A nanobody against a helical patch on a Bacillaceae recombinase family protein

The site on this recombinase family protein from Bacillaceae poses a problem of mixed chemistry. Its helices display methionine, isoleucine and valine alongside glycines, which offer only backbone, and charged side chains lie close by. A binder has to cover this uneven, oily surface while accommodating the charges.

The target sequence is: MFRQLKLAVGYIRTASLETDVENIVRLKQERISRYCTTRSILIEEIIVDRGSSGLSPLVMRIGGGMLIDYIMKGETDCIVVHHLFELSRDIEELHCLLKIFKEKGITLIDLSILDSEKML

The starting nanobody, of 125 residues, is: EVQLVESGGGLVQPGGSLRLSCAASGFTFSESYIAWFRQAPGKEREGVSGIFIGLGLTYYADSVKGRFTISSDNAKNTVYLQMNSLRPEDTAVYYCARIVFHGRRGEPPTAEVYWGKGTLVTVSS

Backbone model:
């Protein structure tokens, strides 16, 4: 099957200690949408895990599980996050995820890197 | 029809081992998320281990890490839980579950769970 459009899934996790969670989520959703729109990337879904413990593995979160399901089924080309650590704070888990992304041909976009470049 | 049939439970001494099996049918096994849960008397059902079959990606609860191993045999549509170094606190009914994710634009993600009937594991002297 040939894909003519680049498809993305956004992923957002808010820490369990966050205040004003809905404003944070809204702003993050808007940034993901803006990044994708300006690059002609179609957003399939923006998945949100609210109030996660931060120490739970990605696959133990409902949204994290859904993200992995998109990957397993070959249903996305890109994953867009505000910071890599929203996926996991566990370096070994991150390494495993990055290897899977590479094997599946999935581009990971970390928006925090783009913001740093703009500020410089 | 989704069916999940657990087997392999029984009575075992502390330090012993058991292997649970979950035979699955009625859905695309290779694209599935299958997990083991357990429920001890008087406690809530808790997640133990899970596997995304198509990726071979596994997870384990902290309480079982290093002692339990989840695996699959795609030719037999079967998921296994190898339980080593068993402790009395592992005593529970163990359930196999298929987890299906739902969520569309503007809707929060949810998970629908299809449960097996369970198999009893008793760890006692």
């Amino acid at each position: 099957m040939f894909r003519q459009l680049k498809l993305a899934v956004g992923y957002i996790r808010t820490a369990s200690l966050e205040t004003d969670v809905e404003n944070i989520v809204r702003l993050k959703q808007e940034r993901i949408s803006r990044y994708c729109t300006t690059r002609s990337i179609l957003i399939e879904e923006i998945i949100v895990d609210r109030g996660s413990s931060g120490l739970s593995p990605l696959v133990m979160r409902i949204g994290g599980g859904m993200l992995i399901d998109y990957i397993m089924k070959g249903e996305t080309d890109c994953i867009v996050v505000h910071h890599l650590f929203e996926l996991s704070r566990d370096i070994e888990e991150l390494h495993c995820l990055l290897k899977i992304f590479k094997e599946k041909g999935i581009t990971l976009i970390d928006l925090s890197i783009l913001d740093s470049e703009k500020m410089l | 029809e989704v069916q999940l049939v657990e087997s392999g439970g029984g009575l075992v001494q502390p330090g012993g081992s058991l292997r649970l099996s979950c035979a699955a049918s009625g859905f695309t096994f290779s694209e599935s998320y299958i997990a083991w849960f357990r429920q001890a008397p008087g406690k809530e059902r808790e997640g133990v281990s899970g596997i995304f079959i198509g990726l071979g990606l596994t997870y384990y609860a902290d309480s079982v890490k290093g002692r339990f191993t989840i695996s699959s045999d795609n030719a037999k549509n079967t998921v296994y839980l190898q339980m080593n170094s068993l402790r009395p606190e592992d005593t529970a009914v163990y359930y196999c579950a298929r987890i299906v994710f739902h969520g569309r634009r503007g809707e929060p993600p949810t998970a629908e769970v299809y449960w097996g009937k369970g198999t009893l594991v008793t760890v006692s002297s």

Every structure and outcome here comes from computation, and none from measurement. Numbering runs sequentially along each chain and follows no antibody scheme. Each mutant is made from the incumbent, the best design so far, and every swap is in the binder.

The first mutant carries Tyr59→Arg in CDR2, where the tyrosine rests on target Val59 and Met60. It is predicted to behave as a severely compromised binder, and the starting design remains the incumbent. No reliable binding arrangement emerges. A flexible, charged side chain is probably a poor substitute for a ring lying against nonpolar residues.

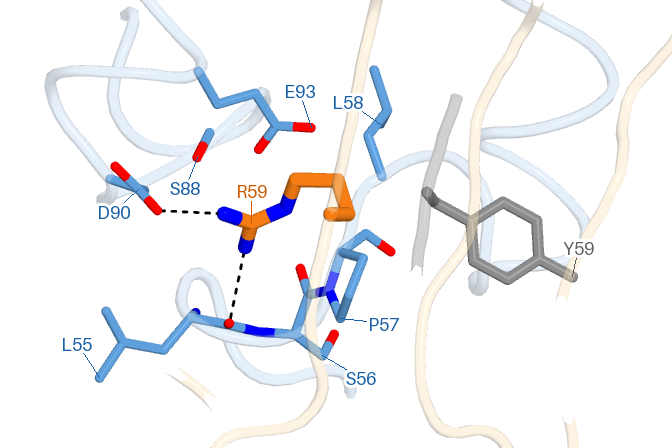
Tyr59→Arg, with the old side chain in gray, the new one in orange and target residues, including Leu55, Pro57 and Leu58, in blue. These views use one predicted model apiece and draw its polar contacts as dashes; the text counts only contacts that most of the models share.

Ile53→Val/Arg104→Pro/Arg105→Leu/Ala111→His alters the fringe of the interface. Ile53 grazes target Met72, the arginines lie by target Glu45 (Arg105 also by Glu44), and Ala111 brushes target Ile62. Here the call is that predicted binding is sharply down. The new contacts are uncertain. Losing positive charge beside the glutamates may matter, as may a proline in CDR3, but the swaps cannot be separated.

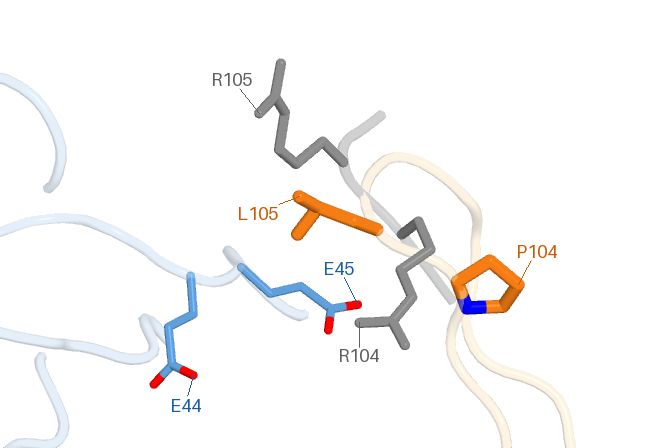
Arg105→Leu and Arg104→Pro beside target Glu44 and Glu45.

In Tyr33→Pro/Leu57→Ile/Phe101→Tyr/His102→Phe, the outgoing tyrosine hydrogen-bonds to the backbone of target Val59. Leu57 meets target Ile68 and Ile100, Phe101 covers target Gly65, Met66 and Asp69, and His102 skims that same methionine. Modelled binding after these swaps is much weaker. The nanobody has no dependable placement, possibly because proline distorts CDR1 or because the packing side chains change shape.

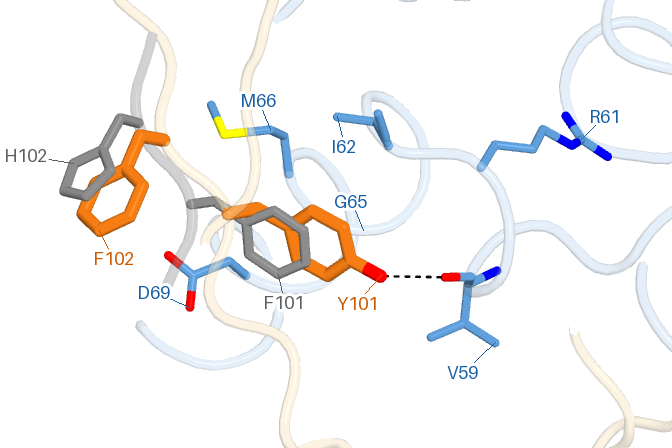
Phe101→Tyr and His102→Phe near target Ile62, Gly65, Met66 and Asp69.

Gly54→Leu/Leu55→Ala/Phe101→Trp/Pro109→Leu revisits Phe101 in different company. Gly54 lies at the edge of target Met72, Leu55 sits against target Ile71, Met72 and Lys104, and Pro109 rests on target Ile62 and Gly63. The mutant behaves in the model as a far poorer binder. Its contacts cannot be read with confidence, though crowding by the larger residues and a gap left by alanine are both plausible.

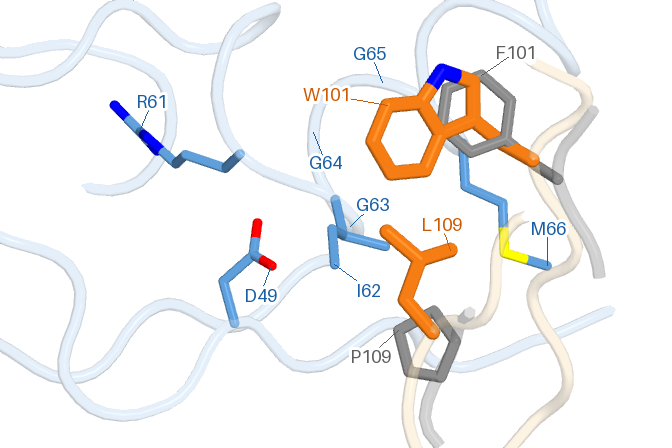
Phe101→Trp and Pro109→Leu, overlaid on the earlier design's pose, with target Ile62, Gly63, Gly65 and Met66.

Leu55→Lys changes only the leucine that meets target Ile71, Met72 and Lys104. The prediction is that binding falls steeply. No clear pose results. The likely difficulty is a positive charge placed among nonpolar side chains and next to a target lysine.

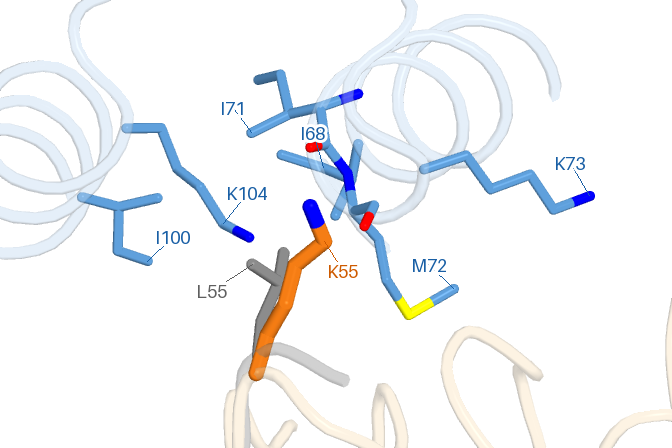
Leu55→Lys, overlaid on the earlier design's pose, with target Ile71, Met72, Ile100 and Lys104.

Phe101→Leu replaces the ring over target Gly65, Met66 and Asp69 with a branched aliphatic group. Binding after this swap is expected to be much weaker. The complex becomes ill defined, which suggests that hydrophobicity alone is insufficient here. Glycine leaves a shallow, exposed stretch of helix, and a flat ring probably covers it better than leucine can.

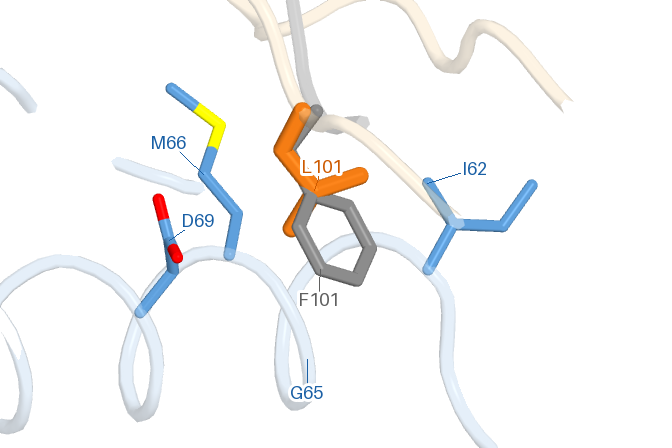
Phe101→Leu, overlaid on the earlier design's pose, with target Ile62, Gly65, Met66 and Asp69.

The next mutant is Glu31→Ile/Phe52→Leu/Gly103→Arg/Arg104→Gln. Glu31 lies against target Lys73, and Phe52 spans target Val59, Gly65, Ile68 and Met72. Gly103 and Arg104 graze target Glu45, the glycine also Met66. This variant is computed to be a heavily compromised binder. It yields no trustworthy contacts. Loss of the broad ring or of the acid beside a lysine could contribute, although neither is isolated.

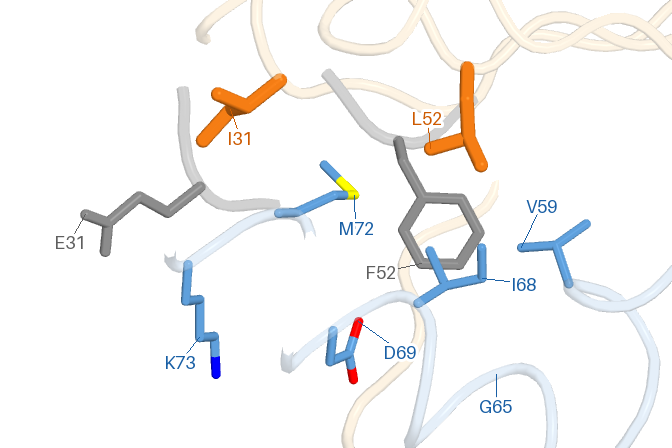
Phe52→Leu and Glu31→Ile with target Val59, Ile68, Met72 and Lys73.

Ser32→Met/Phe52→His/Leu57→Ile/Pro109→Thr takes a serine that just reaches target Met72, together with Phe52 and Leu57, which share target Ile68, and the proline on target Ile62 and Gly63. The computed call is that binding is far down. The pose is unresolved. Histidine and threonine bring polar groups to largely nonpolar contacts, which is one possible cause.

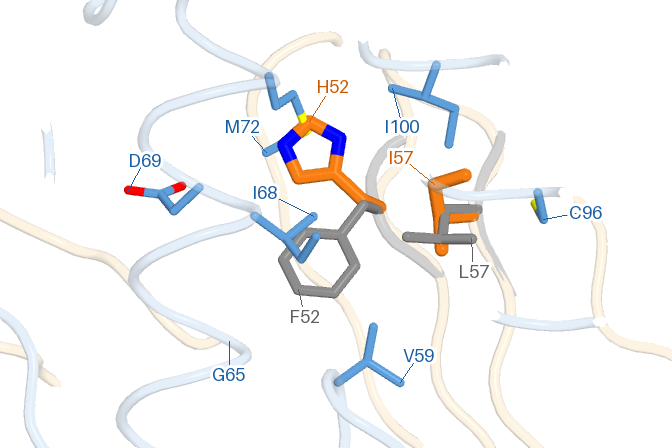
Leu57→Ile and Phe52→His, overlaid on the earlier design's pose, with target Val59, Ile68, Met72 and Ile100.

Ser30→Gly/Phe52→Leu/Pro109→Glu/Thr110→Ile changes the same ring and proline, along with residues that lightly touch target Met72 (Ser30) and Ile62 (Thr110). Predicted binding afterward is much weaker. No convincing complex forms. Glutamate would be costly to bury against isoleucine, and leucine may not span the ring's footprint, but either explanation is an inference.

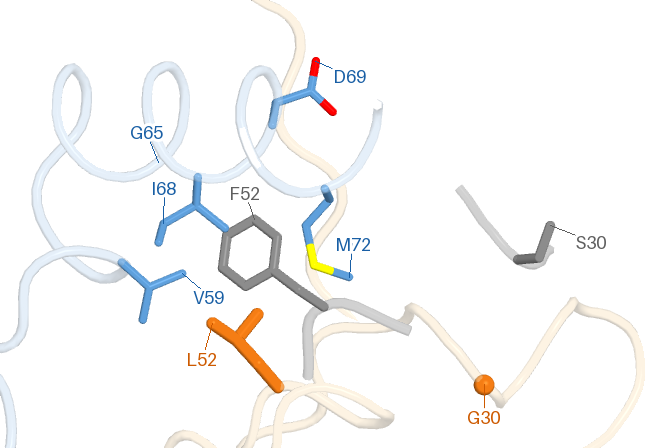
Phe52→Leu and Ser30→Gly with target Val59, Gly65, Ile68 and Met72.

Gly54→Ala adds a methyl group where the glycine only brushes target Met72. The mutant is predicted to behave as a poorer binder, though the loss is smaller than the preceding ones. Alanine now packs against the methionine, so the contacts do not explain the decline. The CDR2 turn may need a backbone conformation that glycine adopts more easily.

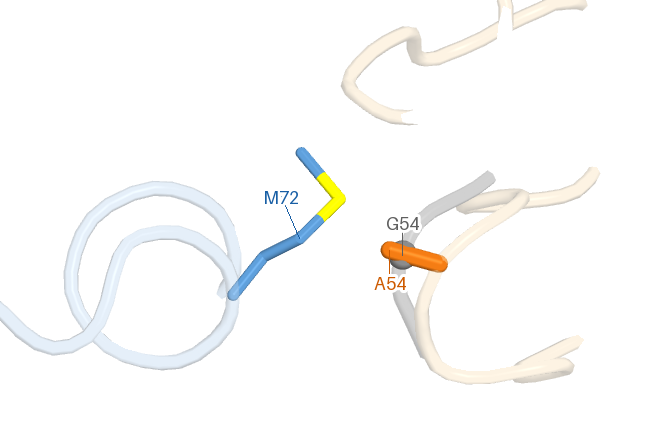
Gly54→Ala beside target Met72.

Glu31→Ser/Phe101→Trp/Gly103→Tyr/Pro109→Trp shortens the residue on target Lys73 and enlarges three CDR3 residues that face the target helix from Ile62 to Asp69. The model's call is a large drop in binding, and the starting design still stands. The new side chains cannot be placed reliably. So much aromatic bulk may hold the loop away from the helix.

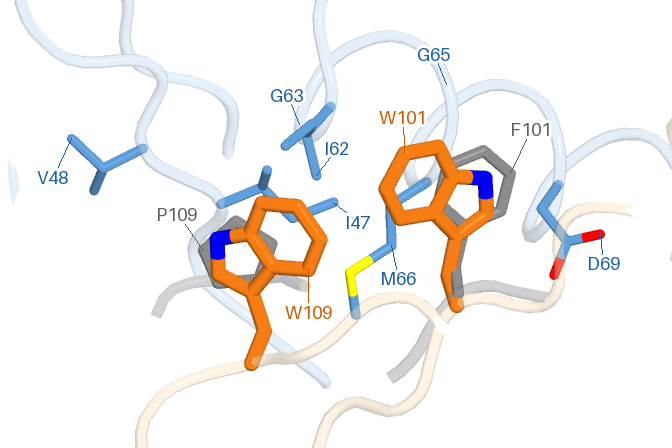
Pro109→Trp and Phe101→Trp, overlaid on the earlier design's pose, with target Ile47, Ile62, Gly63 and Met66.

Tyr33→Asn exchanges the CDR1 tyrosine, hydrogen-bonded to the backbone of target Val59, for a small amide. Binding after this swap is predicted to be stronger, and the mutant becomes the incumbent. Asn33 gives up the hydrogen bond and merely grazes target Met72. In this design binder Leu57 also reaches target Val59, and binder Arg105 hydrogen-bonds to the backbone of target Ile43. A smaller polar residue may let the neighboring loops settle. The earlier proline was also small, but it restricts the backbone and came with other swaps.

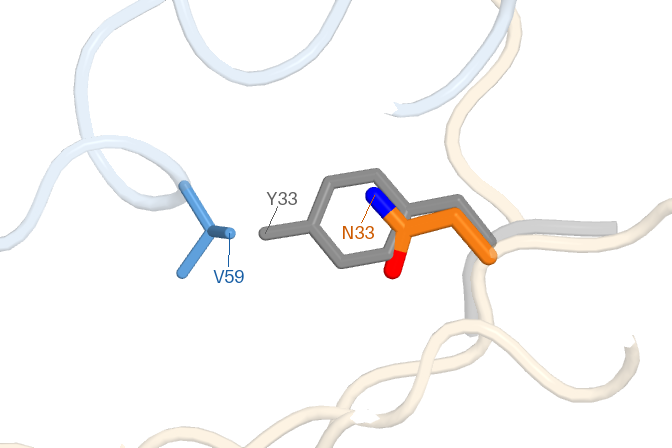
Tyr33→Asn near target Val59.

On this background comes Glu31→Leu/Leu57→Ile/Phe101→Val/Arg105→Tyr. It replaces the glutamate on target Lys73, the leucine on target Val59, Ile68 and Ile100, the ring over target Gly65, and the arginine bonded to target Ile43. The variant is modelled as a greatly compromised binder. Its position on the target is uncertain. The result agrees with the earlier cost of removing the Phe101 ring, though the other swaps may share the blame.

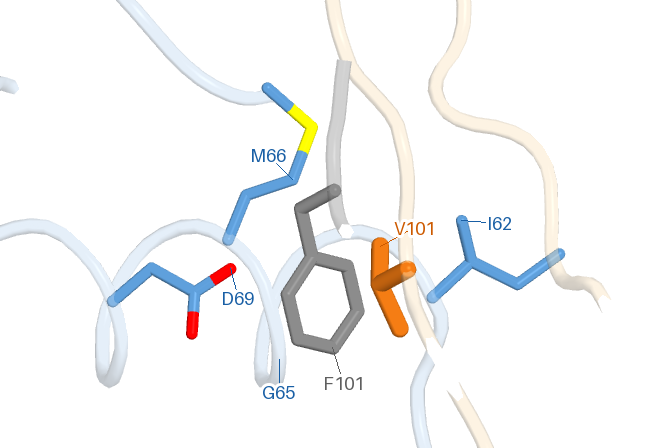
Phe101→Val with target Ile62, Gly65, Met66 and Asp69.

Glu107→Leu alters a CDR3 residue that has no lasting contact with the target. Here predicted binding is essentially flat, and the incumbent keeps its glutamate. Leucine finds no steady partner either, so its added hydrophobic surface presumably goes unused.

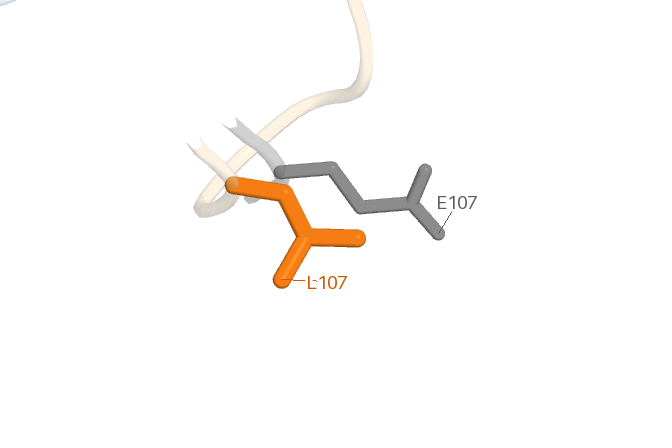
Glu107→Leu, with no target residue near enough to be drawn.

In Ser30→Ile/Glu107→Val/Ala111→His/Glu112→Thr, the serine skims target Met72, the alanine skims target Ile62, and neither glutamate holds a contact. Computed binding after these swaps is much weaker, and they are discarded. His111 now presses on target Ile62, while the other three remain marginal or free. Elsewhere, binder Arg105 gains a hydrogen bond to the backbone of target Glu44, and binder Leu55 loses the incumbent's contact with target Ile100. The nanobody may have shifted at the expense of CDR2 packing, but no single swap can be held responsible.

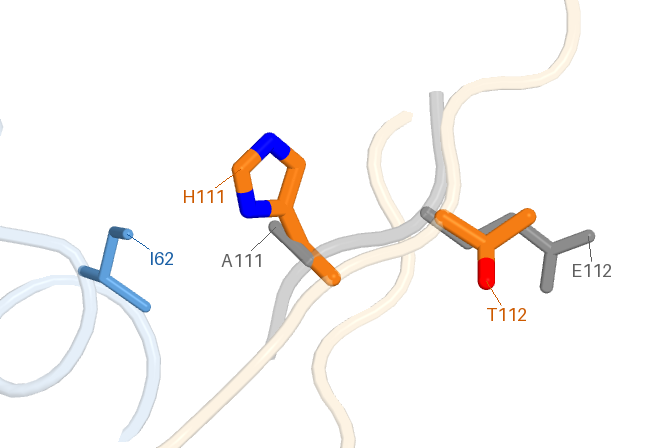
Ala111→His and Glu112→Thr near target Ile62.

Ser30→Met/Arg104→Lys/Thr110→Ser/Val113→Thr changes residues that lightly touch target Met72, Glu45 and Ile62, respectively, plus a valine with no steady contact. It is predicted to behave as an improved binder and becomes the incumbent. The new residues touch the target as little as the old ones did, so their contacts leave the gain unexplained. A subtle change in loop conformation is possible, and the credit belongs to the set.

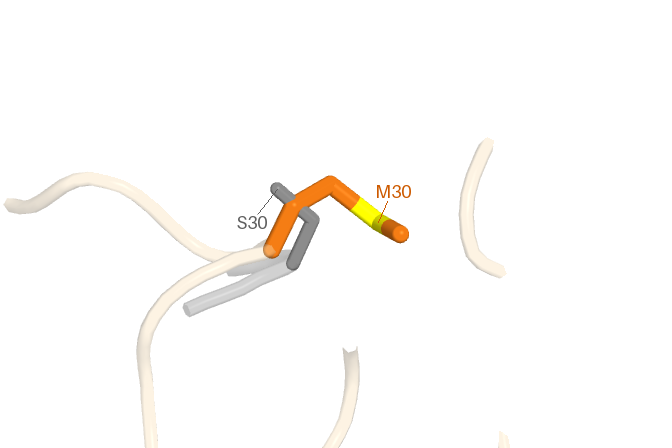
Ser30→Met, with no target residue near enough to be drawn.

The best design overall is Ser30→Met/Tyr33→Asn/Arg104→Lys/Thr110→Ser/Val113→Thr. It is predicted to bind far better than the starting nanobody, with a confidently modelled interface.

Its sequence is: EVQLVESGGGLVQPGGSLRLSCAASGFTFMESNIAWFRQAPGKEREGVSGIFIGLGLTYYADSVKGRFTISSDNAKNTVYLQMNSLRPEDTAVYYCARIVFHGKRGEPPSAETYWGKGTLVTVSS

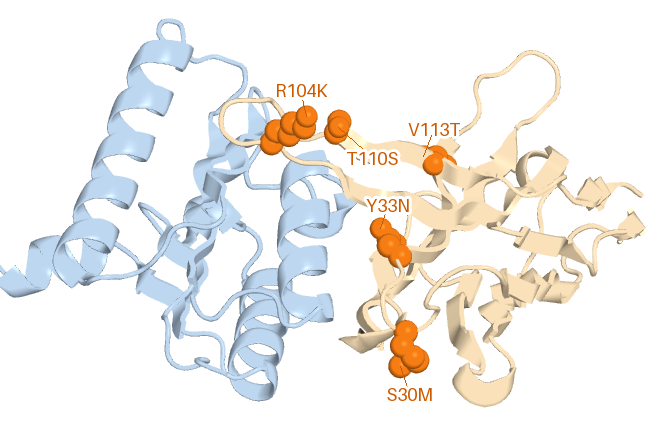
The whole final complex, with the target in pale blue, the binder in pale orange and side chains that differ from the start as orange spheres.

The predictions favor a binder that lays rings and leucines across the target's helices. In CDR2, Phe52 covers target Val59, Gly65, Ile68 and Met72, and Tyr59 covers target Val59 and Met60. Leu55 meets target Met72, Ile100 and Lys104, while Leu57 meets target Ile68 and Ile100. In CDR3, Phe101 lies over target Gly65, Met66 and Asp69, and the compact Pro109 fits against target Ile62, Gly63 and Met66. Glu31 in CDR1 supplies an acid beside target Lys73.

Single swaps support keeping binder Tyr59, Leu55, Phe101 and Gly54, and favor asparagine over tyrosine at position 33. The case for Phe52, Leu57, Pro109 and Glu31 rests on their contacts and on combined swaps, so it is less certain. The predictions disfavor positive charge at binder positions 55 and 59, an aliphatic replacement for the ring at 101 and, more tentatively, extra bulk where CDR3 meets the helix. An added contact does not ensure a gain, and the predicted improvements come from changes around the packing residues that leave those residues in place.